Designing a nanobody against an actinomycete helix-turn-helix protein

The target was a helix-turn-helix protein from Actinomycetes, or possibly one domain of it: MKESLKHRLGRNLRALRVSRGLTQEKLAEDLDVTPRYLAGIERGERNLTLDSIDALAEALRVDSVALLTVGVDASTTTQRL

The starting binder was a nanobody, numbered here sequentially along its chain rather than by an antibody scheme: QLQLVESGGGLVQAGGSLRLSCTASGSVAIMGWFRQGPGKEREFVASIAWISGDTYYADSVKGRFTISRDNAKNTLYLQMNSLKSEDTAVYYCAAREFRSTTRGFTHWGKGTRVTVSS

Folding the sequences together gives this model.
């Protein structure tokens, strides 16, 4: 069975967060979301709109498509401020 | 510095509709609308969290106004339906940047006037 997009997003987000040395609480603070909201994404329980995925990627400074790809390294060279 | 530019204000008949827009020049964590009517204090109207899309409304506008966002245009909207004379006010766009040390709204537009004729 193939991985759902929600679970892929959650797995990729968790991997990115861990690679940056952040707890769910600290990342939630940085993104101005609740820890519950973030944890729900990481567990694949939230069905984000495309607009929410775009906003999340922008806040994380990663490419939004990278959050949805297989075998992710979402720390790649993406847009910067 | 983050700049907010409102548009879409104007004169409308009671019972009518109007859509306000606000474009932000940079990344925002939350955006919202406030209004100030003649002789009144500025009051909260609605807000939207940029990532989650969660919305919040003042009781006086629930069911009549809809806040939304367009990430590609970095633009906030307020769809105002079933307008009443008491909705007459200057409407202000407000925002908070990501990673702001200050909670609440820290940046404000110059406002756009909405007049509802009865």
């Amino acid at each position: 069975m193939k991985e759902s997009l929600k679970h892929r997003l959650g797995r990729n987000l968790r991997a990115l967060r861990v690679s940056r040395g952040l707890t769910q609480e600290k990342l939630a603070e940085d993104l101005d979301v609740t820890p519950r909201y973030l944890a729900g994404i990481e567990r694949g329980e939230r069905n984000l709109t495309l607009d929410s995925i775009d906003a999340l990627a922008e806040a994380l400074r990663v490419d939004s498509v990278a959050l949805l790809t297989v075998g992710v390294d979402a720390s790649t060279t993406t847009q910067r401020l | 510095q983050l700049q907010l530019v409102e548009s879409g204000g104007g004169l409308v008949q009671a019972g009518g509709s109007l859509r306000l827009s606000c474009t932000a020049s940079g990344s925002v964590a939350i955006m919202g609308w406030f209004r100030q009517g003649p002789g009144k204090e500025r009051e909260f109207v609605a807000s939207i969290a940029w990532i989650s899309g969660d919305t919040y409304y003042a009781d006086s506008v629930k069911g009549r106004f809809t806040i939304s966002r367009d990430n590609a245009k970095n633009t906030l909207y307020l769809q105002m339906n079933s307008l009443k004379s008491e909705d007459t006010a200057v409407y202000y766009c407000a925002a908070r940047e990501f990673r702001s040390t200050t909670r609440g709204f820290t940046h404000w537009g110059k406002g756009t006037r909405v007049t509802v004729s009865s």

The site was mostly helical. The target offered a hydrophobic patch made of Leu31, Ala55, Leu56, Ala59 and the loop residue Val33, together with Tyr37 and Ser52. It also presented the acidic side chains of Asp30, Asp51, Asp54, Glu58 and, in the loop, Asp32.

In the starting model, binder Ile51 and Phe98 lay on the hydrophobic patch, and binder Ser52 touched target Tyr37. The nanobody's Arg96 and Arg103 formed salt bridges with target Asp32, its Ala29 rested against that same aspartate, and its Arg99 lay against target Asp30. Hydrogen bonds joined binder Ser27 to target Glu58, binder Arg69 to target Ser52, and binder Asn71 to the backbone of target Asp51.

Every structure and outcome here was computed, with each verdict resting on a predicted interface score and none on an experiment. Each variant was compared with its parent, the best design up to that point.

Variant 1. Ser52Phe was predicted to be deleterious. The binder's small serine had rested against target Tyr37, and with phenylalanine there the nanobody could no longer be placed with confidence. Pairing two aromatic rings can be favorable, but only if there is room, and here there may have been too little. The starting design remained the parent.

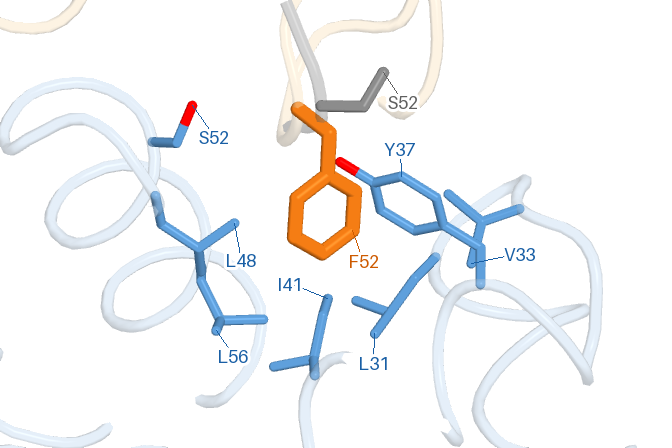
Binder Ser52Phe, with the old side chain in gray, the new one in orange, and target residues including Val33, Tyr37 and Leu48 in blue. Throughout, dashed lines are the polar contacts of just the one model drawn; the discussion ignores those that don't recur across predictions.

Variant 2. Ile51Val was inferior by the score and was set aside. Isoleucine had nestled among target Leu31, Val33, Ala55 and Leu56, with a backbone hydrogen bond to target Ser52. The valine variant gave no reliable binding geometry. Valine keeps the branched shape but is one carbon shorter, so it probably filled the patch less completely.

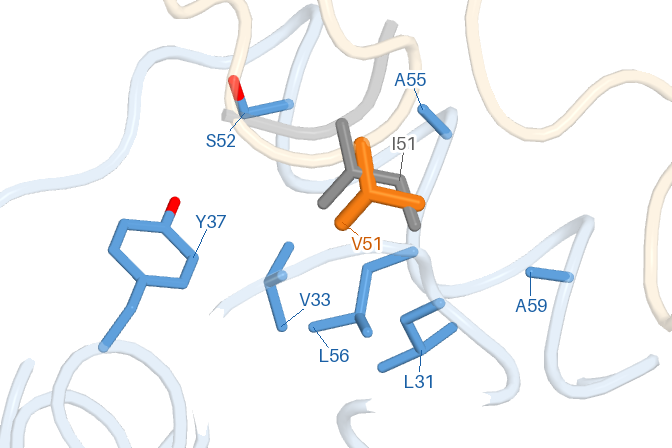
Binder Ile51Val among target residues including Leu31, Val33, Ala55 and Leu56.

Variant 3. With Arg99Ser, predicted affinity was lower. The long arginine had lain against target Asp30, and without it the position of the nanobody became uncertain. Serine has neither the reach nor the positive charge, either of which could matter beside an aspartate. The arginine stayed.

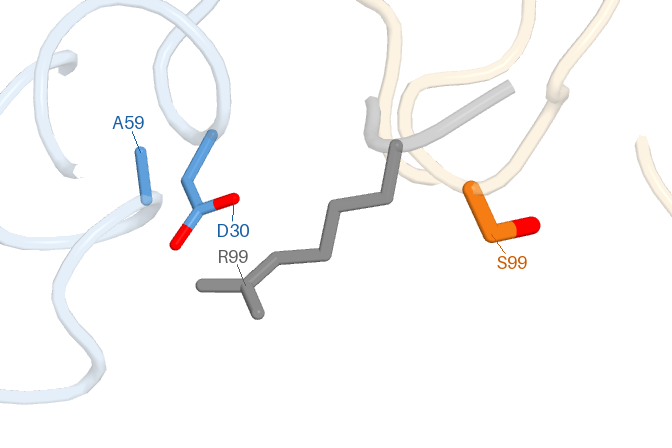
Binder Arg99Ser, laid onto the parent's pose, with target Asp30 and Ala59.

Variant 4. Ser52Ile scored as inferior to the parent. In place of the serine contact with target Tyr37, there was no dependable complex to inspect. Isoleucine is smaller than phenylalanine, but it still adds bulk and removes a hydroxyl, and this result could not separate the two effects.

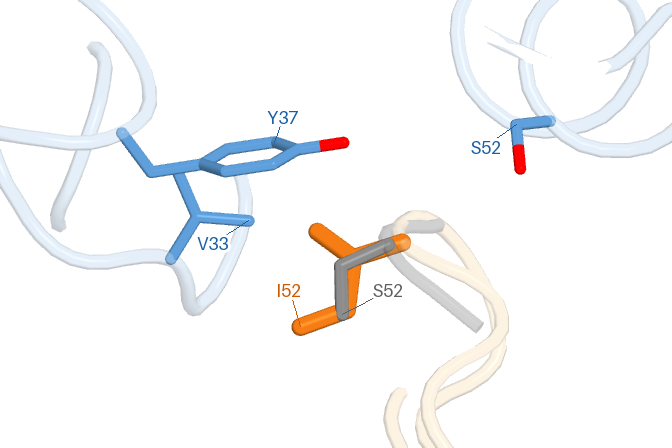
Binder Ser52Ile beside target Val33, Tyr37 and Ser52.

Variant 5. Ser52Trp lowered the predicted affinity. The largest side chain replaced the serine next to target Tyr37, and the prediction failed to settle on a trustworthy arrangement. Taken with phenylalanine and isoleucine, this suggested that a large, mostly nonpolar group was a poor match for the position.

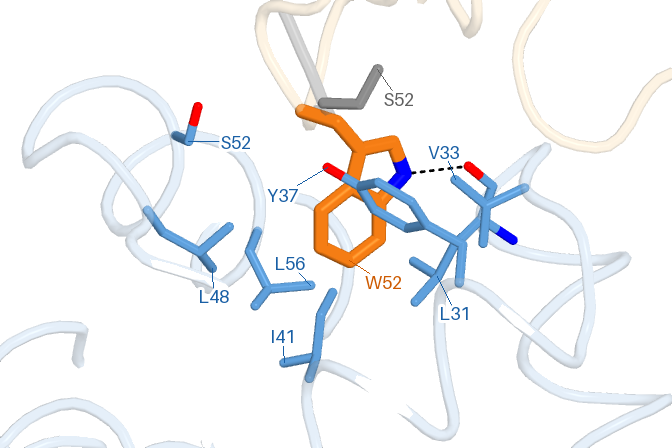
Binder Ser52Trp with target residues including Tyr37, Ile41, Leu48 and Leu56.

Variant 6. Phe98Val came out as deleterious in the prediction. The binder's phenyl ring had covered target Leu31 and Ala59, whereas the valine variant had no convincing placement. Both residues are hydrophobic, so the likelier loss was the ring's reach and broad, flat face.

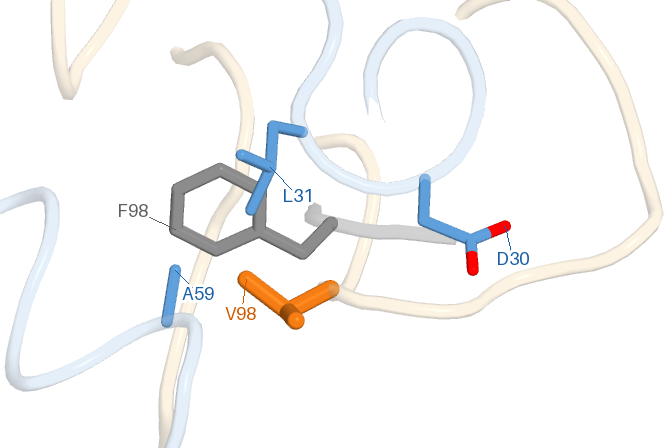
Binder Phe98Val near target Asp30, Leu31 and Ala59.

Variant 7. Arg96Asn was inferior by the score. Arginine had formed a salt bridge with Asp32 in the target's loop, and with asparagine the binding mode was left in doubt. A short, neutral amide can make hydrogen bonds, but it presumably could not stand in for that charge pair.

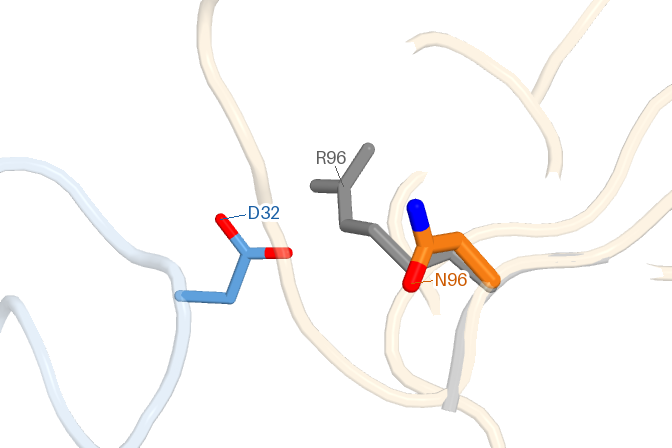
Binder Arg96Asn, superimposed on the parent's pose, with target Asp32.

Variant 8. For Phe98Ser, the computed affinity was lower. A small polar side chain replaced the ring that had met target Leu31 and Ala59, and no well-defined complex emerged. As with valine, the mutation probably left that nonpolar surface poorly covered. The parent was still the starting design.

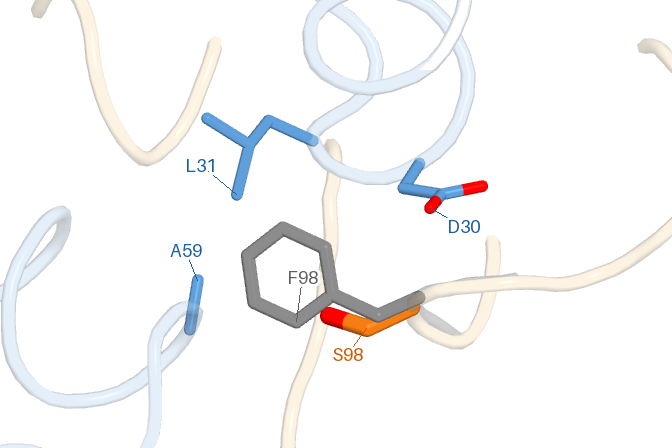
Binder Phe98Ser with target Asp30, Leu31 and Ala59.

Variant 9. Ser52Thr was far superior by the score and became the new parent. Threonine leaned on target Tyr37 just as serine had, so the contacts alone did not explain so large a gain. It keeps the hydroxyl that phenylalanine, isoleucine and tryptophan lacked, and adds only a methyl group. One reading is that this gave a snugger fit while preserving a small, polar side chain.

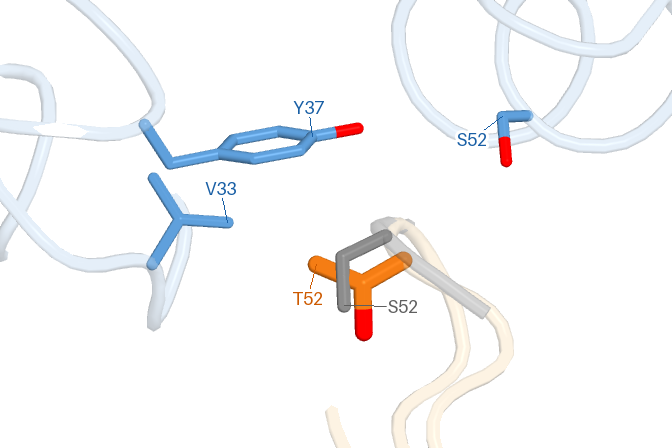
Binder Ser52Thr beside target Val33, Tyr37 and Ser52.

Variant 10. Arg96Gly, made on the Thr52 parent, was predicted to be strongly deleterious. The side chain that had paired with target Asp32 was gone altogether, and the nanobody's placement was unreliable. Glycine may also have loosened the binder's loop, but the feature it shared with asparagine was the loss of a long, positively charged arm.

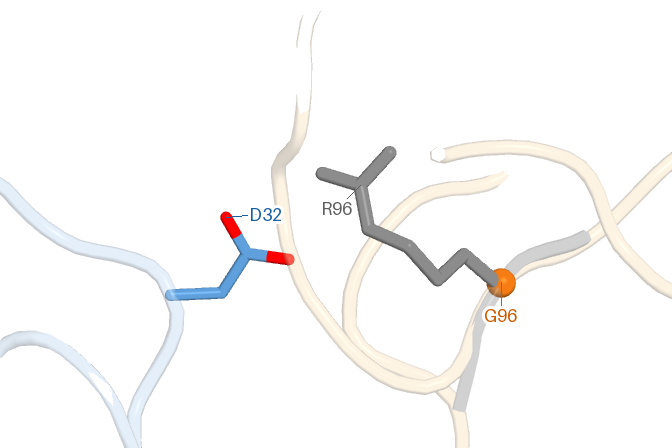
Binder Arg96Gly, overlaid on the parent's pose, with target Asp32.

Variant 11. Ile51Leu gave a much lower predicted affinity. Isoleucine had fitted against target Leu31, Val33, Ala55 and Leu56, while leucine yielded no credible docked structure. The two are isomers of similar hydrophobicity that differ in where the side chain branches. This part of the target therefore seemed sensitive to shape.

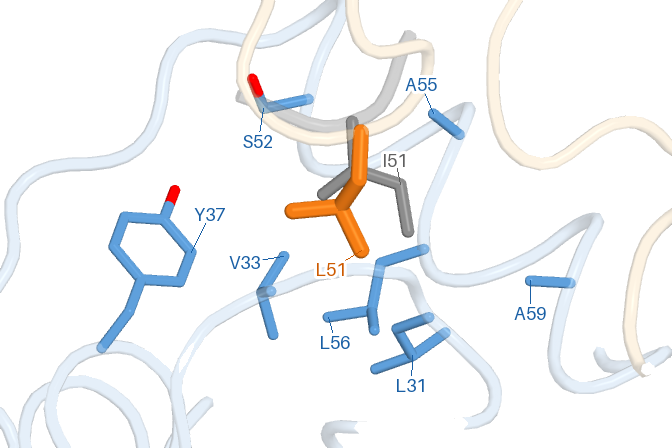
Binder Ile51Leu among target residues including Leu31, Val33, Ala55 and Leu56.

Variant 12. Phe98His was inferior to the parent by the score. Histidine kept the ring's contacts with target Leu31 and Ala59 and added hydrogen bonds to the backbone of target Asp30 and Leu31. Elsewhere, binder Ser27 lost its hydrogen bond to target Glu58. The new bonds apparently did not make up for that loss, or for putting a smaller, more polar ring on a nonpolar surface. Phenylalanine was retained.

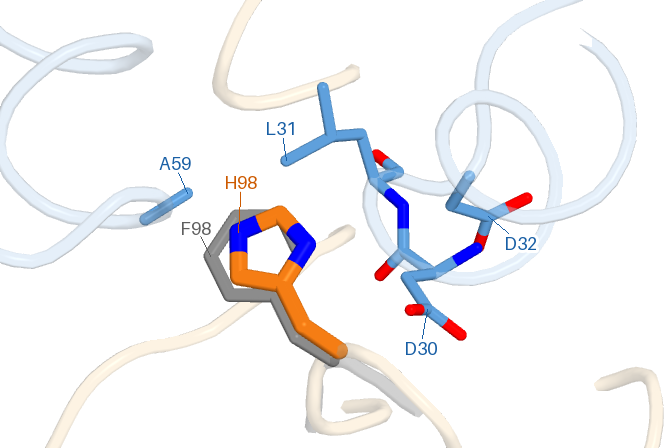
Binder Phe98His with target Asp30, Leu31, Asp32 and Ala59.

Variant 13. Arg99Ser, this time on the Thr52 parent, was again predicted to be deleterious. In this parent the arginine both lay against target Asp30 and formed a salt bridge with it, whereas serine only grazed that residue. This supported the idea that length and charge were useful here.

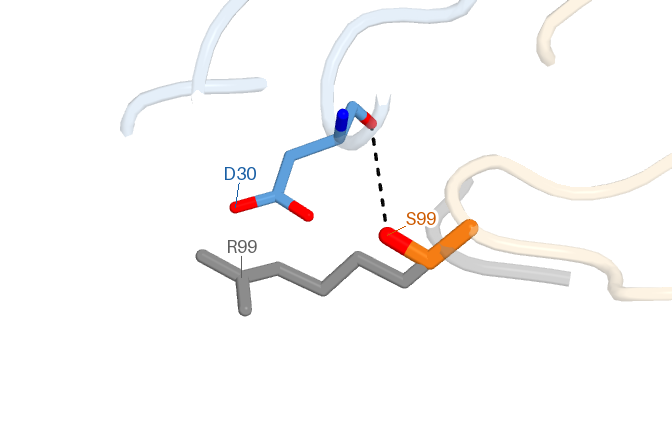
Binder Arg99Ser next to target Asp30.

Variant 14. Ile30Arg raised the predicted affinity and was carried forward with Thr52. The binder's isoleucine had made no consistent contact with the target, but arginine reached target Asp32 and formed a salt bridge. The gain plausibly came from bringing more positive charge toward an acidic loop, whether or not that particular pairing was essential.

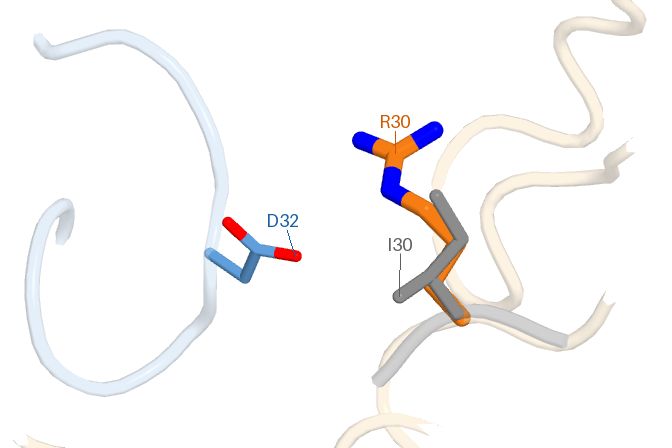
Binder Ile30Arg with target Asp32.

Variant 15. Arg30Lys was predicted to be neutral. Lysine made only glancing contact with target Asp32, where arginine had made a salt bridge, and a backbone-to-backbone hydrogen bond between binder Arg99 and target Asp30 also disappeared. Since these losses made little difference, a positive charge in the neighborhood may have been enough. The parent kept Arg30.

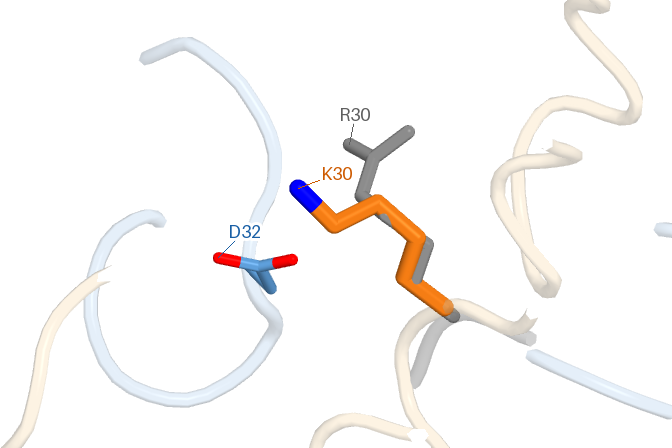
Binder Arg30Lys with target Asp32.

Variant 16. Arg99Gly had a lower modelled affinity and was dropped. In this parent, arginine lay against target Asp30 and hydrogen-bonded to the backbone of target Ala59, although it also sat near the like charge of target Arg20. Glycine kept only the backbone-to-backbone hydrogen bond with Asp30. Binder Arg96 and Phe98 gained packing against target Asp32 and Asp30, respectively, but neither this nor relief from repulsion appeared to compensate for the missing side chain.

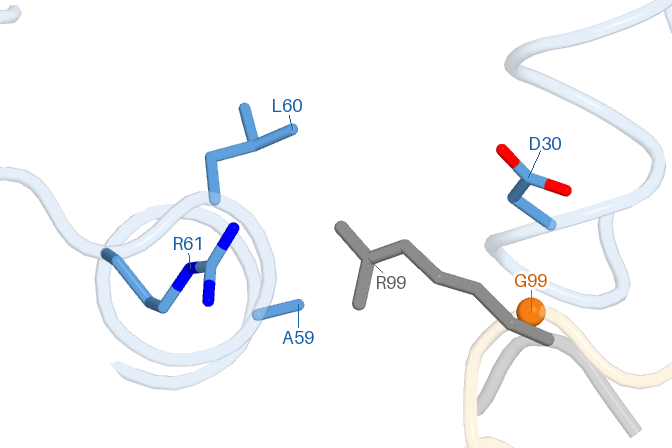
Binder Arg99Gly with target Asp30, Ala59, Leu60 and Arg61.

Variant 17. Phe98Tyr was predicted to be beneficial, and it joined Arg30 and Thr52 in the parent. Tyrosine covered target Leu31 and Ala59 as phenylalanine had, while binder Arg99 lost its backbone hydrogen bond with target Asp30. No hydrogen bond to the target appeared for the new hydroxyl, so the contacts left the gain unexplained. Set beside valine, serine and histidine, the result suggested a preference for a six-membered aromatic ring.

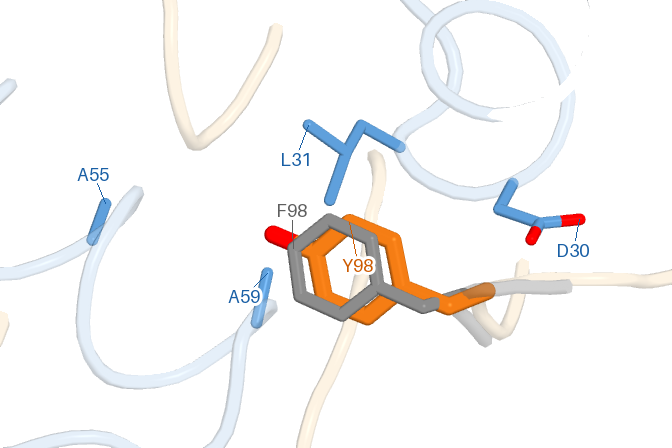
Binder Phe98Tyr with target Asp30, Leu31, Ala55 and Ala59.

Variant 18. Ser27Tyr was far inferior by the score, and the serine stayed. Its hydroxyl had hydrogen-bonded to target Glu58, whereas tyrosine lay against target Glu58 and Arg61 without that bond. Tyrosine carries its hydroxyl much farther from the backbone, and the ring contact was probably a poor trade for a well-placed polar interaction.

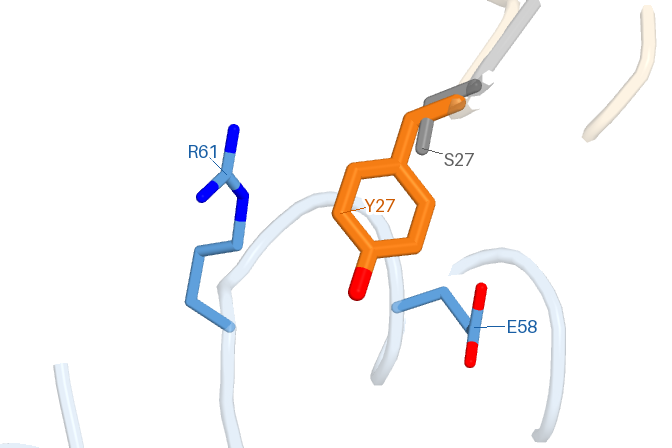
Binder Ser27Tyr beside target Glu58 and Arg61.

Variant 19. Ile51Val, now on the parent carrying Arg30, Thr52 and Tyr98, sharply lowered the predicted affinity. Valine retained the contacts with target Val33, Ala55 and Leu56 and the backbone hydrogen bond to target Ser52, but no longer reached target Leu31 or Tyr37. Binder Arg99 also exchanged its salt bridge with target Asp30 for a backbone hydrogen bond. Isoleucine's extra carbon seemed necessary to span the patch.

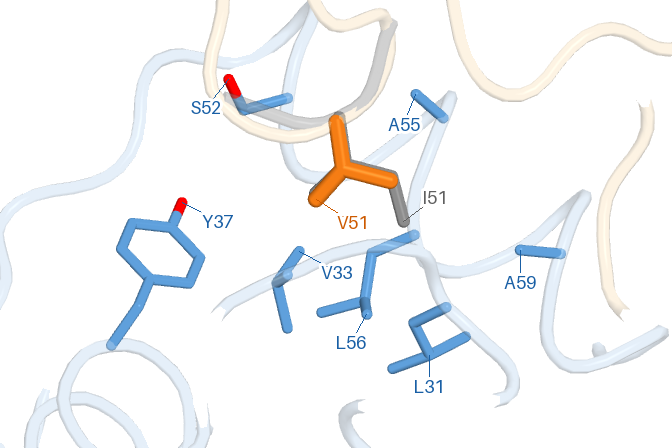
Binder Ile51Val with target residues including Leu31, Val33, Tyr37, Ala55 and Leu56.

The best design overall was Ile30Arg + Ser52Thr + Phe98Tyr. It was far superior to the start by the score, and its interface was predicted with confidence.

Its sequence was: QLQLVESGGGLVQAGGSLRLSCTASGSVARMGWFRQGPGKEREFVASIAWITGDTYYADSVKGRFTISRDNAKNTLYLQMNSLKSEDTAVYYCAAREYRSTTRGFTHWGKGTRVTVSS

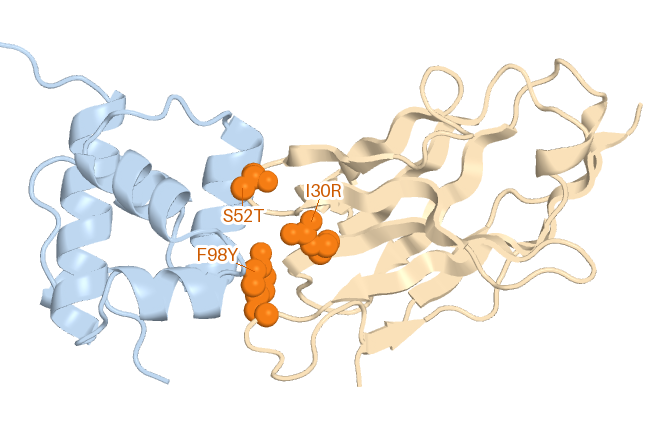
The whole final complex, with the target in pale blue, the binder in pale orange, and the side chains that differ from the start as orange spheres.

So what did this target want from a binder? On its hydrophobic patch, the predictions favored a close match of shape. That meant isoleucine at binder position 51, spanning target Leu31, Val33, Tyr37, Ala55 and Leu56, and an aromatic ring at position 98, preferably tyrosine, over target Leu31 and Ala59. Beside target Tyr37, they favored a small hydroxyl-bearing residue at position 52, with threonine well ahead of serine.

At the acidic residues, the predictions favored binder Arg96 facing target Asp32, binder Arg99 facing target Asp30, and a further positive charge at binder position 30, where arginine and lysine did about equally well. Binder Ser27 supplied a hydrogen bond to target Glu58. Binder Ala29 and Asn71 also remained in contact, but were never varied.

The changes to avoid in the binder, by these predictions, were shortening or rebranching Ile51, putting bulky hydrophobic residues at 52, using smaller side chains at 98, replacing Arg96 or Arg99 with short neutral residues, and exchanging Ser27 for tyrosine.